The target is a TnsA endonuclease N-terminal domain-containing protein from Cohnella.

Target sequence: MRKPVRKIRPSRGMHYRSKIPRSKNLKIVHTESLLERDFVRLSNYDRTVKAIYFQCVSLKYNFKGKSHKYFPDFLLLLHNGKYLLVEVKLKKFKDTDENKAKYKAGEAHCKKEGWTYLVVTEDEIRPGFLQSNLKLLLRAKVHKETPIITEYILAAMSLFHEIQIKDLMDKCNIVTPSLFMINLYKLIYSGRIFTDLIGSRLTIDSILSIRNDQDVS

Starting minibinder: MTELELIRIALMRHFKKNPDLSEEEIIEVMEEVFGEAKEVHGENDKKFNRALEKLFKEVLKEVRRERRRRR

Folding the sequences together gives this model.
């Protein structure tokens, strides 16, 4: 089992795909790399995910009479102890004959290991405004967390079932708007304050609550 | 609820969650809050600043009382 890694290392996956002439596949490889980056961003945000392993499982599959090696893009360890073997794929190429052969190998391996095999596309990785909102929240990461300020925000938040960001900011008037927003973004990213990151862009009009209703569905 | 009541709640919750903070560290947290409040309200809001200083003294007194109850 490999160490938890939050970095993407493009060279290993690219080696196996480089058997195809570069000019024919370069745009497709680049686009899938961006989708994989977005999957890592989503997985880092996902509080059920304990660890992300990059291309740590080698599988064989047969296609057009030849044996090939296949490294599924990710292996996720969940906090509940389960493993997910994940292939990231552009939706329009999900069901090609070669990819179906890869999926068959992945599913067989996961059945043997007691893991779950998943193929994920843009639909799961890029719903609505999720990726743009996550990028915005991550801008607060470069700033040091101020625990007393997060407690202050949480104390104010506890007065309300729901409240817009702008109105919570007015309630938290001991701190500047800049310091308020930095610490609020950290609370949203950690899941201590909930807001809909999919349905709309995160703005001062966004509605906050303490409840995490995402687990209900 | 007043902004001072929110600050009191936040301070008491923070110190309850961090029972190993030294008294020096507790004072540093309260001074950080005071510095932020001065930036927003300015030094000319003497009524607010005096109320905040009084609140800090009350919080410190309560934390000392709670720590004595724990042995």
């Amino acid at each position: 089992m490999r160490k938890p890694v939050r970095k993407i290392r493009p060279s290993r996956g690219m080696h196996y795909r480089s058997k195809i002439p570069r000019s024919k596949n370069l745009k497709i490889v680049h686009t899938e790399s961006l989708l994989e980056r977005d999957f890592v961003r989503l997985s880092n945000y996902d509080r059920t995910v304990k660890a992300i392993y990059f291309q740590c499982v080698s599988l064989k599959y047969n296609f057009k009479g030849k044996s090939h090696k296949y490294f599924p893009d990710f292996l996720l360890l969940l906090h509940n102890g389960k493993y997910l073997l994940v292939e990231v794929k552009l939706k329009k190429f999900k069901d090609t004959d070669e990819n179906k052969a890869k999926y068959k190998a992945g599913e067989a391996h996961c059945k043997k290991e007691g893991w779950t095999y998943l193929v994920v596309t843009e639909d799961e990785i890029r719903p609505g405004f999720l990726q743009s909102n996550l990028k915005l929240l991550l801008r607060a990461k470069v700033h040091k967390e101020t625990p007393i300020i997060t407690e202050y925000i949480l104390a104010a938040m506890s007065l309300f079932h729901e409240i817009q960001i702008k109105d919570l900011m007015d309630k938290c008037n001991i701190v500047t708007p800049s310091l308020f927003m930095i610490n609020l973004y950290k609370l949203i990213y950690s899941g201590r304050i909930f807001t809909d990151l999919i349905g709309s862009r995160l703005t001062i009009d966004s509605i906050l609550s303490i409840r995490n209703d995402q687990d209900v569905s | 609820m007043t902004e001072l009541e929110l600050i009191r709640i936040a301070l008491m919750r923070h110190f309850k969650k961090n029972p190993d903070l030294s008294e020096e560290e507790i004072i540093e947290v309260m001074e950080e809050v005071f510095g932020e409040a001065k930036e927003v309200h300015g030094e000319n809001d003497k009524k607010f600043n005096r109320a905040l200083e009084k609140l800090f003294k009350e919080v410190l007194k309560e934390v000392r009382r709670e720590r004595r109850r724990r042995r």

Every structure and binding effect described here is predicted by computation, not measured.

What happens with tryptophan in place of Ala10, which sits on the binder's first helix against the target's Glu151 and Tyr152?

Prediction: The variant underperforms the starting design in silico by a wide margin, so that design remains the reference, the best so far. No reliable binding pose emerges, probably because the bulky rings have no room here.

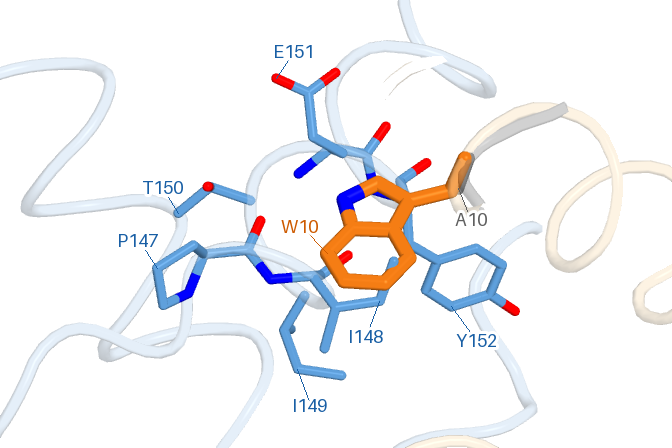
Tryptophan (orange) in place of Ala10 (gray), laid onto the earlier pose, with target residues Pro147 through Tyr152 in blue. Dashes in these pictures mark polar contacts in a single prediction; some don't hold up in repeat predictions, and the text doesn't count them.

What about glycine in place of the same Ala10, again facing the target's Glu151 and Tyr152?

Prediction: This also underperforms severely in silico, with no dependable placement on the target. Glycine removes the methyl group and tends to loosen helices, so alanine seems to suit both the space and the helix.

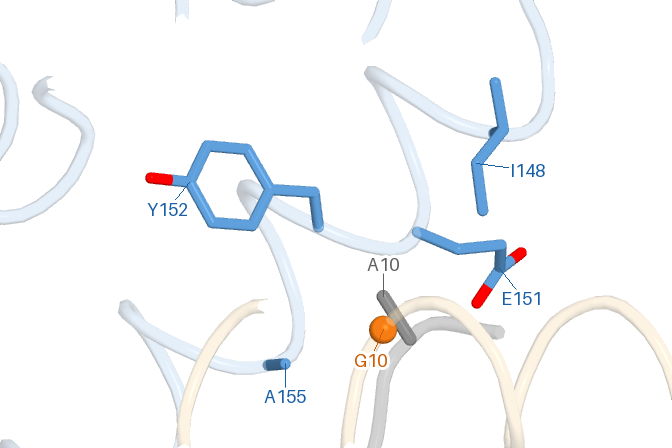
Glycine in place of Ala10, with target residues Ile148, Glu151, Tyr152 and Ala155.

On the binder's second helix, Glu36 rests against the target's Leu179. How does aspartate in place of Glu36 fare?

Prediction: In silico it greatly underperforms the reference, and its pose is uncertain. The charge is unchanged, so shorter reach or aspartate's poorer fit in helices may be responsible.

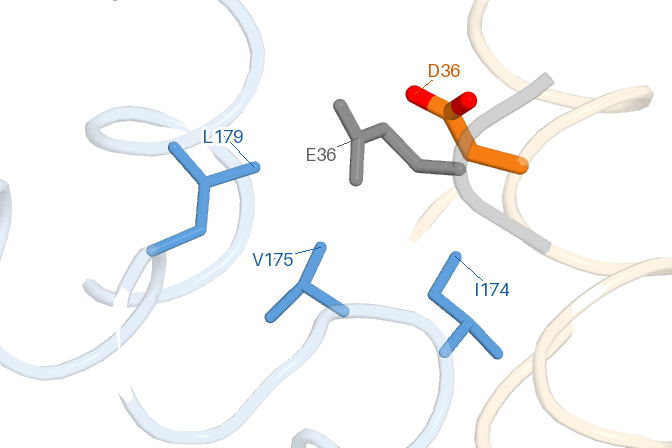
Aspartate in place of Glu36, with target residues Ile174, Val175 and Leu179.

The binder's Ile9 touches the target's Ala155, while His41, on its second helix, grazes the target's Asn173. What follows from valine in place of Ile9 and leucine in place of His41?

Prediction: The pair underperforms in silico. Val9 keeps its partner, Leu41 meets the target's Ile174, and the binder's Met1 backbone hydrogen-bonds to the target's Lys171. However, binder residues 7, 10 and 36 lose contact with the target's Tyr152, Glu151 and Leu179, respectively. Those losses may outweigh the gains, though neither replacement can be singled out.

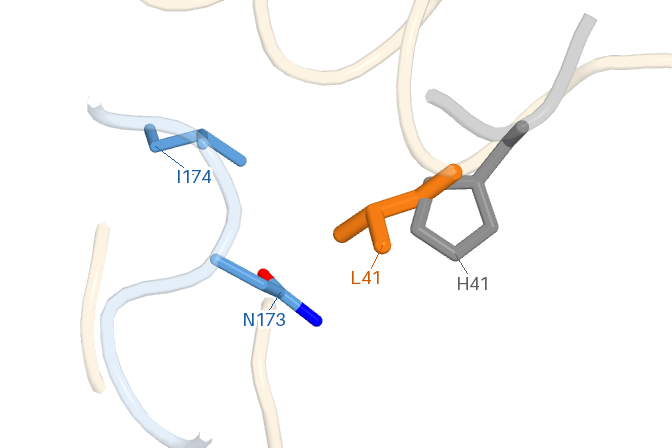
Leucine in place of His41, the old binder laid onto the new pose, with target residues Asn173 and Ile174.

The binder's first-helix His14 lies against the target's Pro147 and Ile148, and its Glu36 against Leu179. What do tyrosine in place of His14 and leucine in place of Glu36 do?

Prediction: Together they outperform the starting design in silico, making a new reference. Tyr14 keeps histidine's partners and adds the target's Glu151, while Leu36 meets the target's Ile149. Broader nonpolar contact plausibly helps, but this round cannot divide the credit.

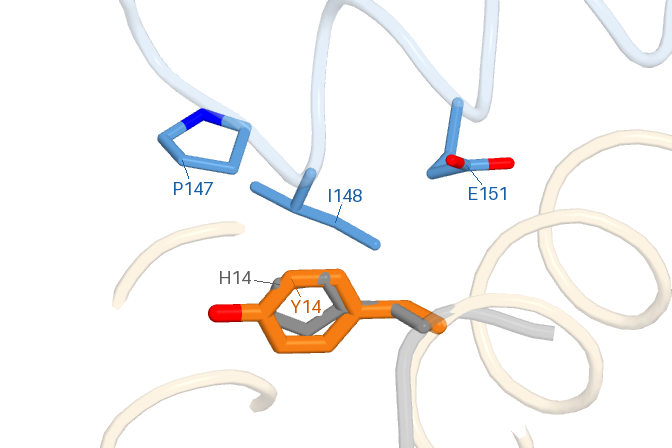
Tyrosine in place of His14, with target residues Pro147, Ile148 and Glu151.

Next door, the binder's Arg13 leans on the target's Ala155. What is the effect of asparagine in place of Arg13?

Prediction: The variant roughly matches the reference in silico and is not kept. Asn13 only brushes the target's Glu151, suggesting that arginine's contact contributes little.

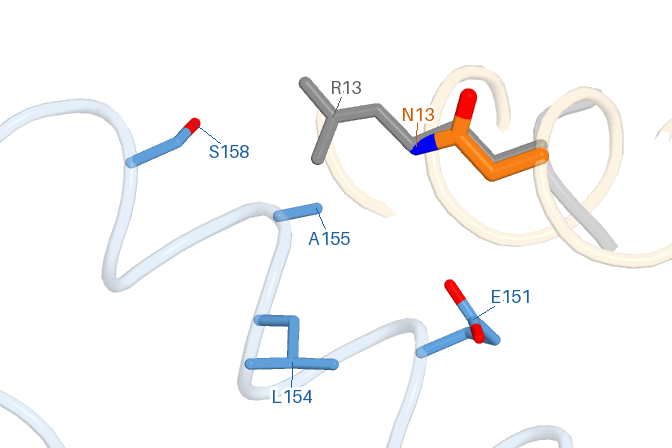
Asparagine in place of Arg13, with target residues Glu151, Leu154, Ala155 and Ser158.

Early in the binder's first helix, Glu3 touches and hydrogen-bonds to the target's Asn173, and Leu6 nestles against the target's Tyr152 and Ala156. What comes of threonine in place of Glu3 with aspartate in place of Leu6?

Prediction: The combination underperforms heavily in silico. Thr3 hydrogen-bonds to Asn173 and the target's Lys171 backbone, while Asp6 keeps those leucine contacts and forms a salt bridge with Lys171. Putting a charge in a nonpolar site may cost more than these bonds repay, although either replacement could be responsible.

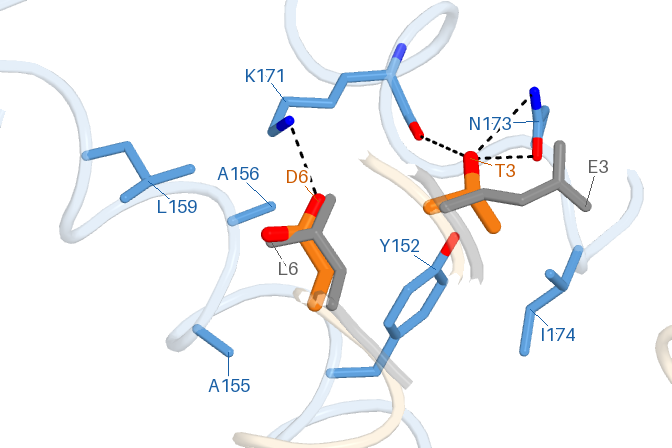
Threonine in place of Glu3 and aspartate in place of Leu6, with target residues including Tyr152, Ala156, Lys171 and Asn173.

Farther along that helix, Lys17 forms a salt bridge with the target's Glu151 but lies near the target's like-charged Arg192. How does tyrosine in place of Lys17 compare?

Prediction: It underperforms the reference in silico. Tyr17 hardly reaches Glu151, so losing the salt bridge apparently outweighs any relief from repulsion.

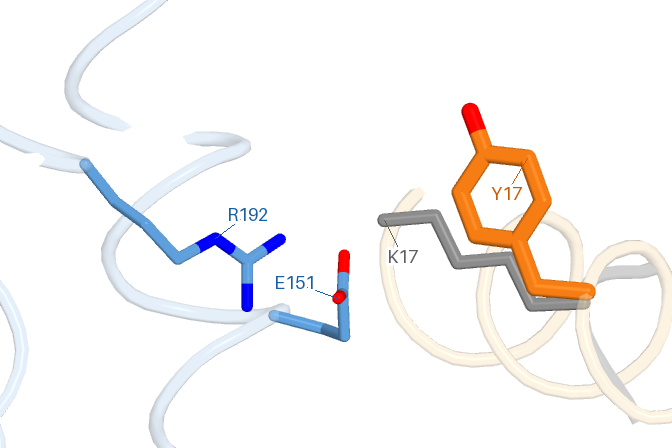
Tyrosine in place of Lys17, with target residues Glu151 and Arg192.

Ala37, on the binder's second helix, contacts the target's Ile174. What happens with leucine in place of Ala37?

Prediction: The design underperforms sharply in silico. Leu37 still meets Ile174, but the binder's Glu3 shifts its packing from the target's Asn173 to Ile174, and its Val40 loses the target's Thr176. The extra bulk probably disturbs how the helices sit.

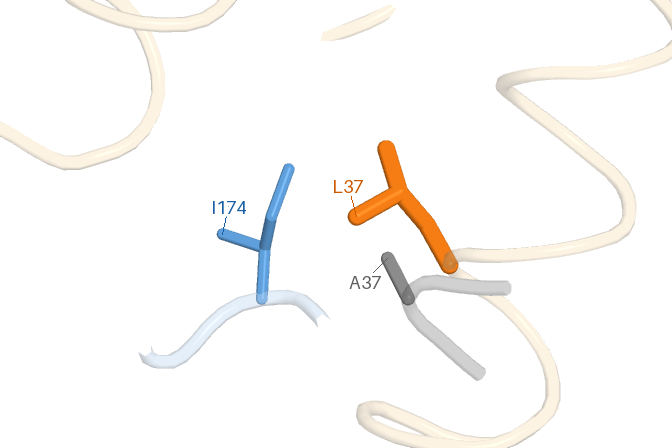
Leucine in place of Ala37, with target residue Ile174.

What about glutamine in place of Glu3, the binder residue that touches and hydrogen-bonds to the target's Asn173?

Prediction: This replacement outperforms the reference in silico and is carried forward. Gln3 stays against Asn173 and hydrogen-bonds to the target's Tyr152 and Lys171 backbone, while the binder's Glu39 picks up the target's Thr176. An amide can donate hydrogen bonds as well as accept them, which may explain the advantage.

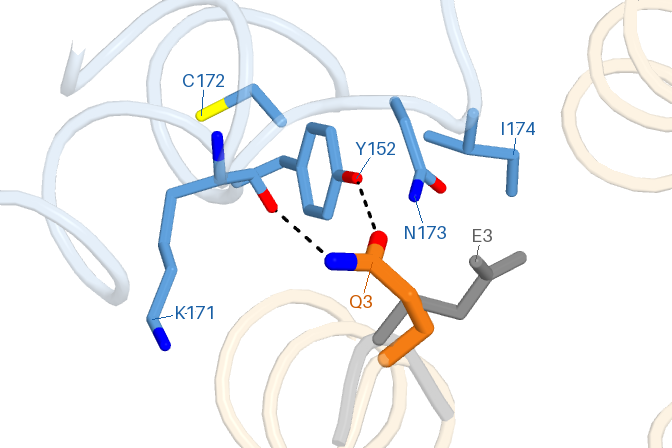
Glutamine in place of Glu3, with target residues including Tyr152, Lys171 and Asn173.

The binder's Ala10 faces the target's Glu151 and Tyr152, and its Ala37 faces Ile174. What results from glutamate in place of Ala10 and valine in place of Ala37?

Prediction: In silico the pair underperforms by a large margin, and no trustworthy pose appears. Both replacements enlarge seemingly cramped positions, and Glu10 may also repel Glu151, but their effects cannot be separated.

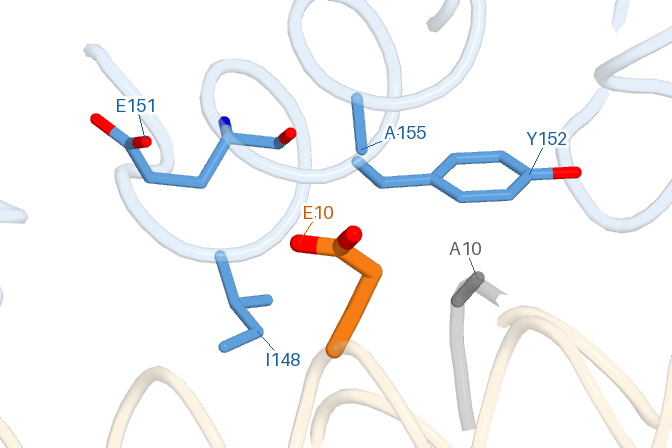
Glutamate in place of Ala10, with target residues Ile148, Glu151, Tyr152 and Ala155.

Leu11, on the binder's first helix, touches the target's Ile148. How does tyrosine in place of Leu11 perform?

Prediction: It comes out about level in silico, and the reference keeps leucine. Tyr11 holds the same contact, and the binder's Leu36 gains the target's Val175. The position appears to tolerate a ring without profiting from it.

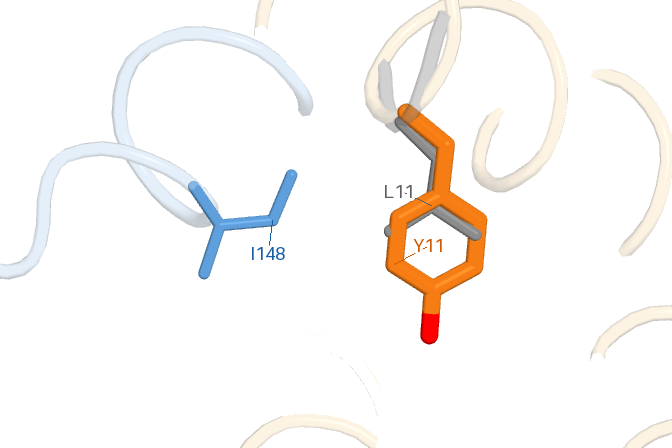
Tyrosine in place of Leu11, with target residue Ile148.

In the current reference, the binder's Leu36 contacts the target's Ile149 and Leu179. What does glutamate in place of Leu36, restoring the starting residue, do?

Prediction: The reversal underperforms in silico. Glu36 retains Leu179 but not Ile149, and the binder's Leu6 loses the target's Ala155. This round isolates position 36 and suggests that its hydrophobic surroundings prefer an uncharged partner.

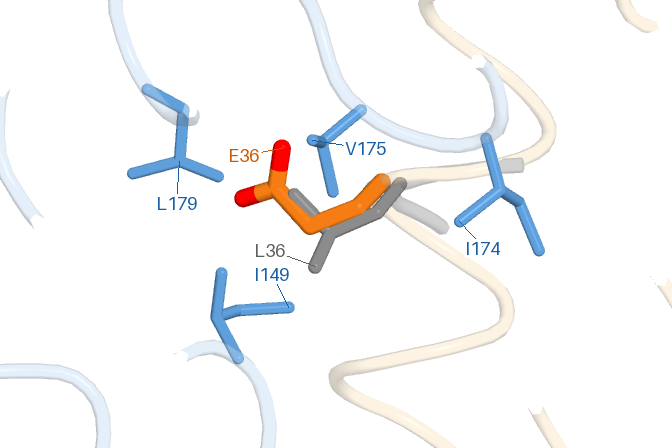
Glutamate in place of Leu36, with target residues Ile149, Ile174, Val175 and Leu179.

And tyrosine in place of Leu36, beside the same target residues, Ile149 and Leu179?

Prediction: Tyrosine outperforms leucine in silico and joins the reference. It keeps both partners and reaches the target's Val175, probably because the ring covers more of this hydrophobic patch.

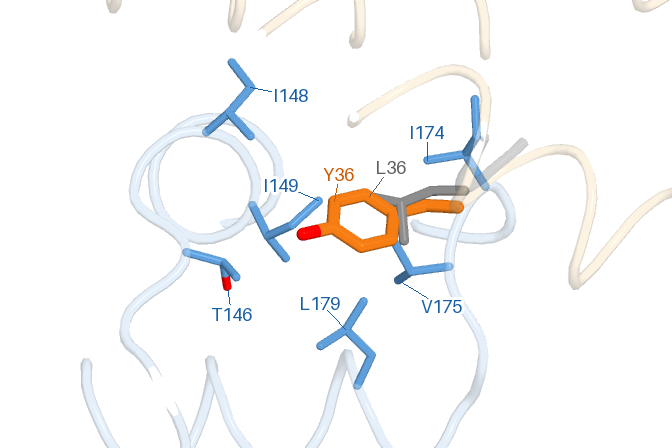
Tyrosine in place of Leu36, with target residues including Ile149, Val175 and Leu179.

A helical turn away, the binder's Val33 sits against the target's Ile148. What follows from glutamate in place of Val33?

Prediction: The variant greatly underperforms in silico. Glu33 still touches Ile148, but the binder's Tyr14 and Lys17 stop packing against the target's Glu151, and its Tyr36 loses Ile149. Binder residues 1, 13 and 34 gain contacts without making up the difference. A charge against nonpolar Ile148 likely unsettles the interface.

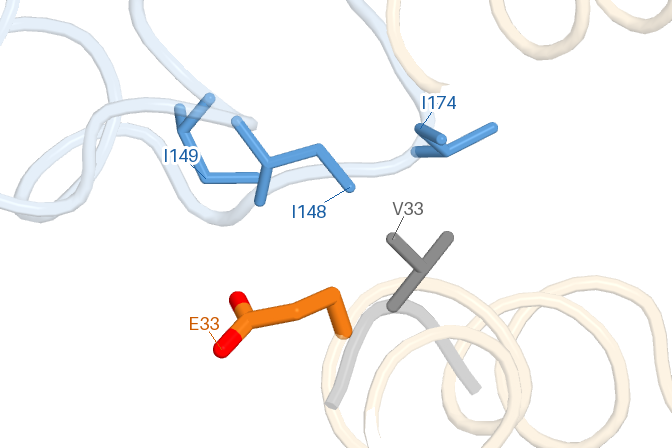
Glutamate in place of Val33, with target residues Ile148, Ile149 and Ile174.

The binder's Tyr14 covers the target's Pro147, Ile148 and Glu151, and its Ala37 meets Ile174. How do phenylalanine in place of Tyr14 and lysine in place of Ala37 fare?

Prediction: They underperform severely in silico. Phe14 loses Glu151, Lys37 finds no lasting partner, and the binder's Tyr36 parts from the target's Ile149 and Val175, among other shifts. Crowding at position 37 would fit the earlier leucine result, but the missing hydroxyl at position 14 may also matter.

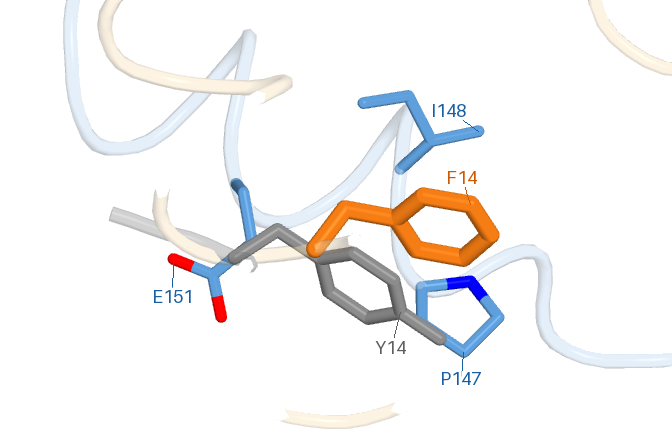
Phenylalanine in place of Tyr14, with target residues Pro147, Ile148 and Glu151.

The best design overall carries glutamine in place of Glu3, tyrosine in place of His14 and tyrosine in place of Glu36. It far outperforms the start in silico, and its interface is predicted with confidence.

Final sequence: MTQLELIRIALMRYFKKNPDLSEEEIIEVMEEVFGYAKEVHGENDKKFNRALEKLFKEVLKEVRRERRRRR

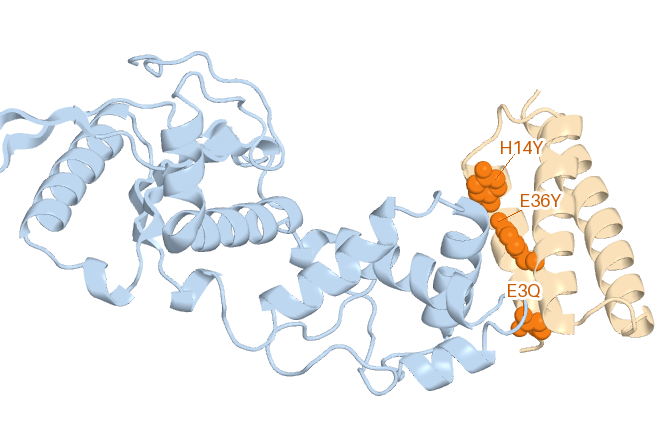
The final complex, with the target pale blue, the binder pale orange and the side chains that differ from the start as orange spheres.

What, then, does this target want from a binder? The predictions favor nonpolar cover for its Ile148, Tyr152 and Ile174, supplied by binder residues including Leu6, Ile7, Leu11, Val33 and Val40. At binder position 36 they favor tyrosine, spanning the target's Ile149, Val175 and Leu179, over leucine, and leucine over glutamate. Elsewhere on the binder they favor a hydrogen-bonding glutamine at 3, a lysine at 17 paired with the target's Glu151, and small alanines at 10 and 37. The binder's Tyr14 belongs to the favored design, though its own contribution is never isolated, while positions 11 and 13 tolerate the replacements tried.

The predictions argue against bulk at binder positions 10 and 37, glycine at 10, and acidic side chains at 33, 36 and possibly 6. New polar bonds alone do not ensure stronger predicted binding, which seems to depend first on matching each side chain's size and polarity to the surface it faces.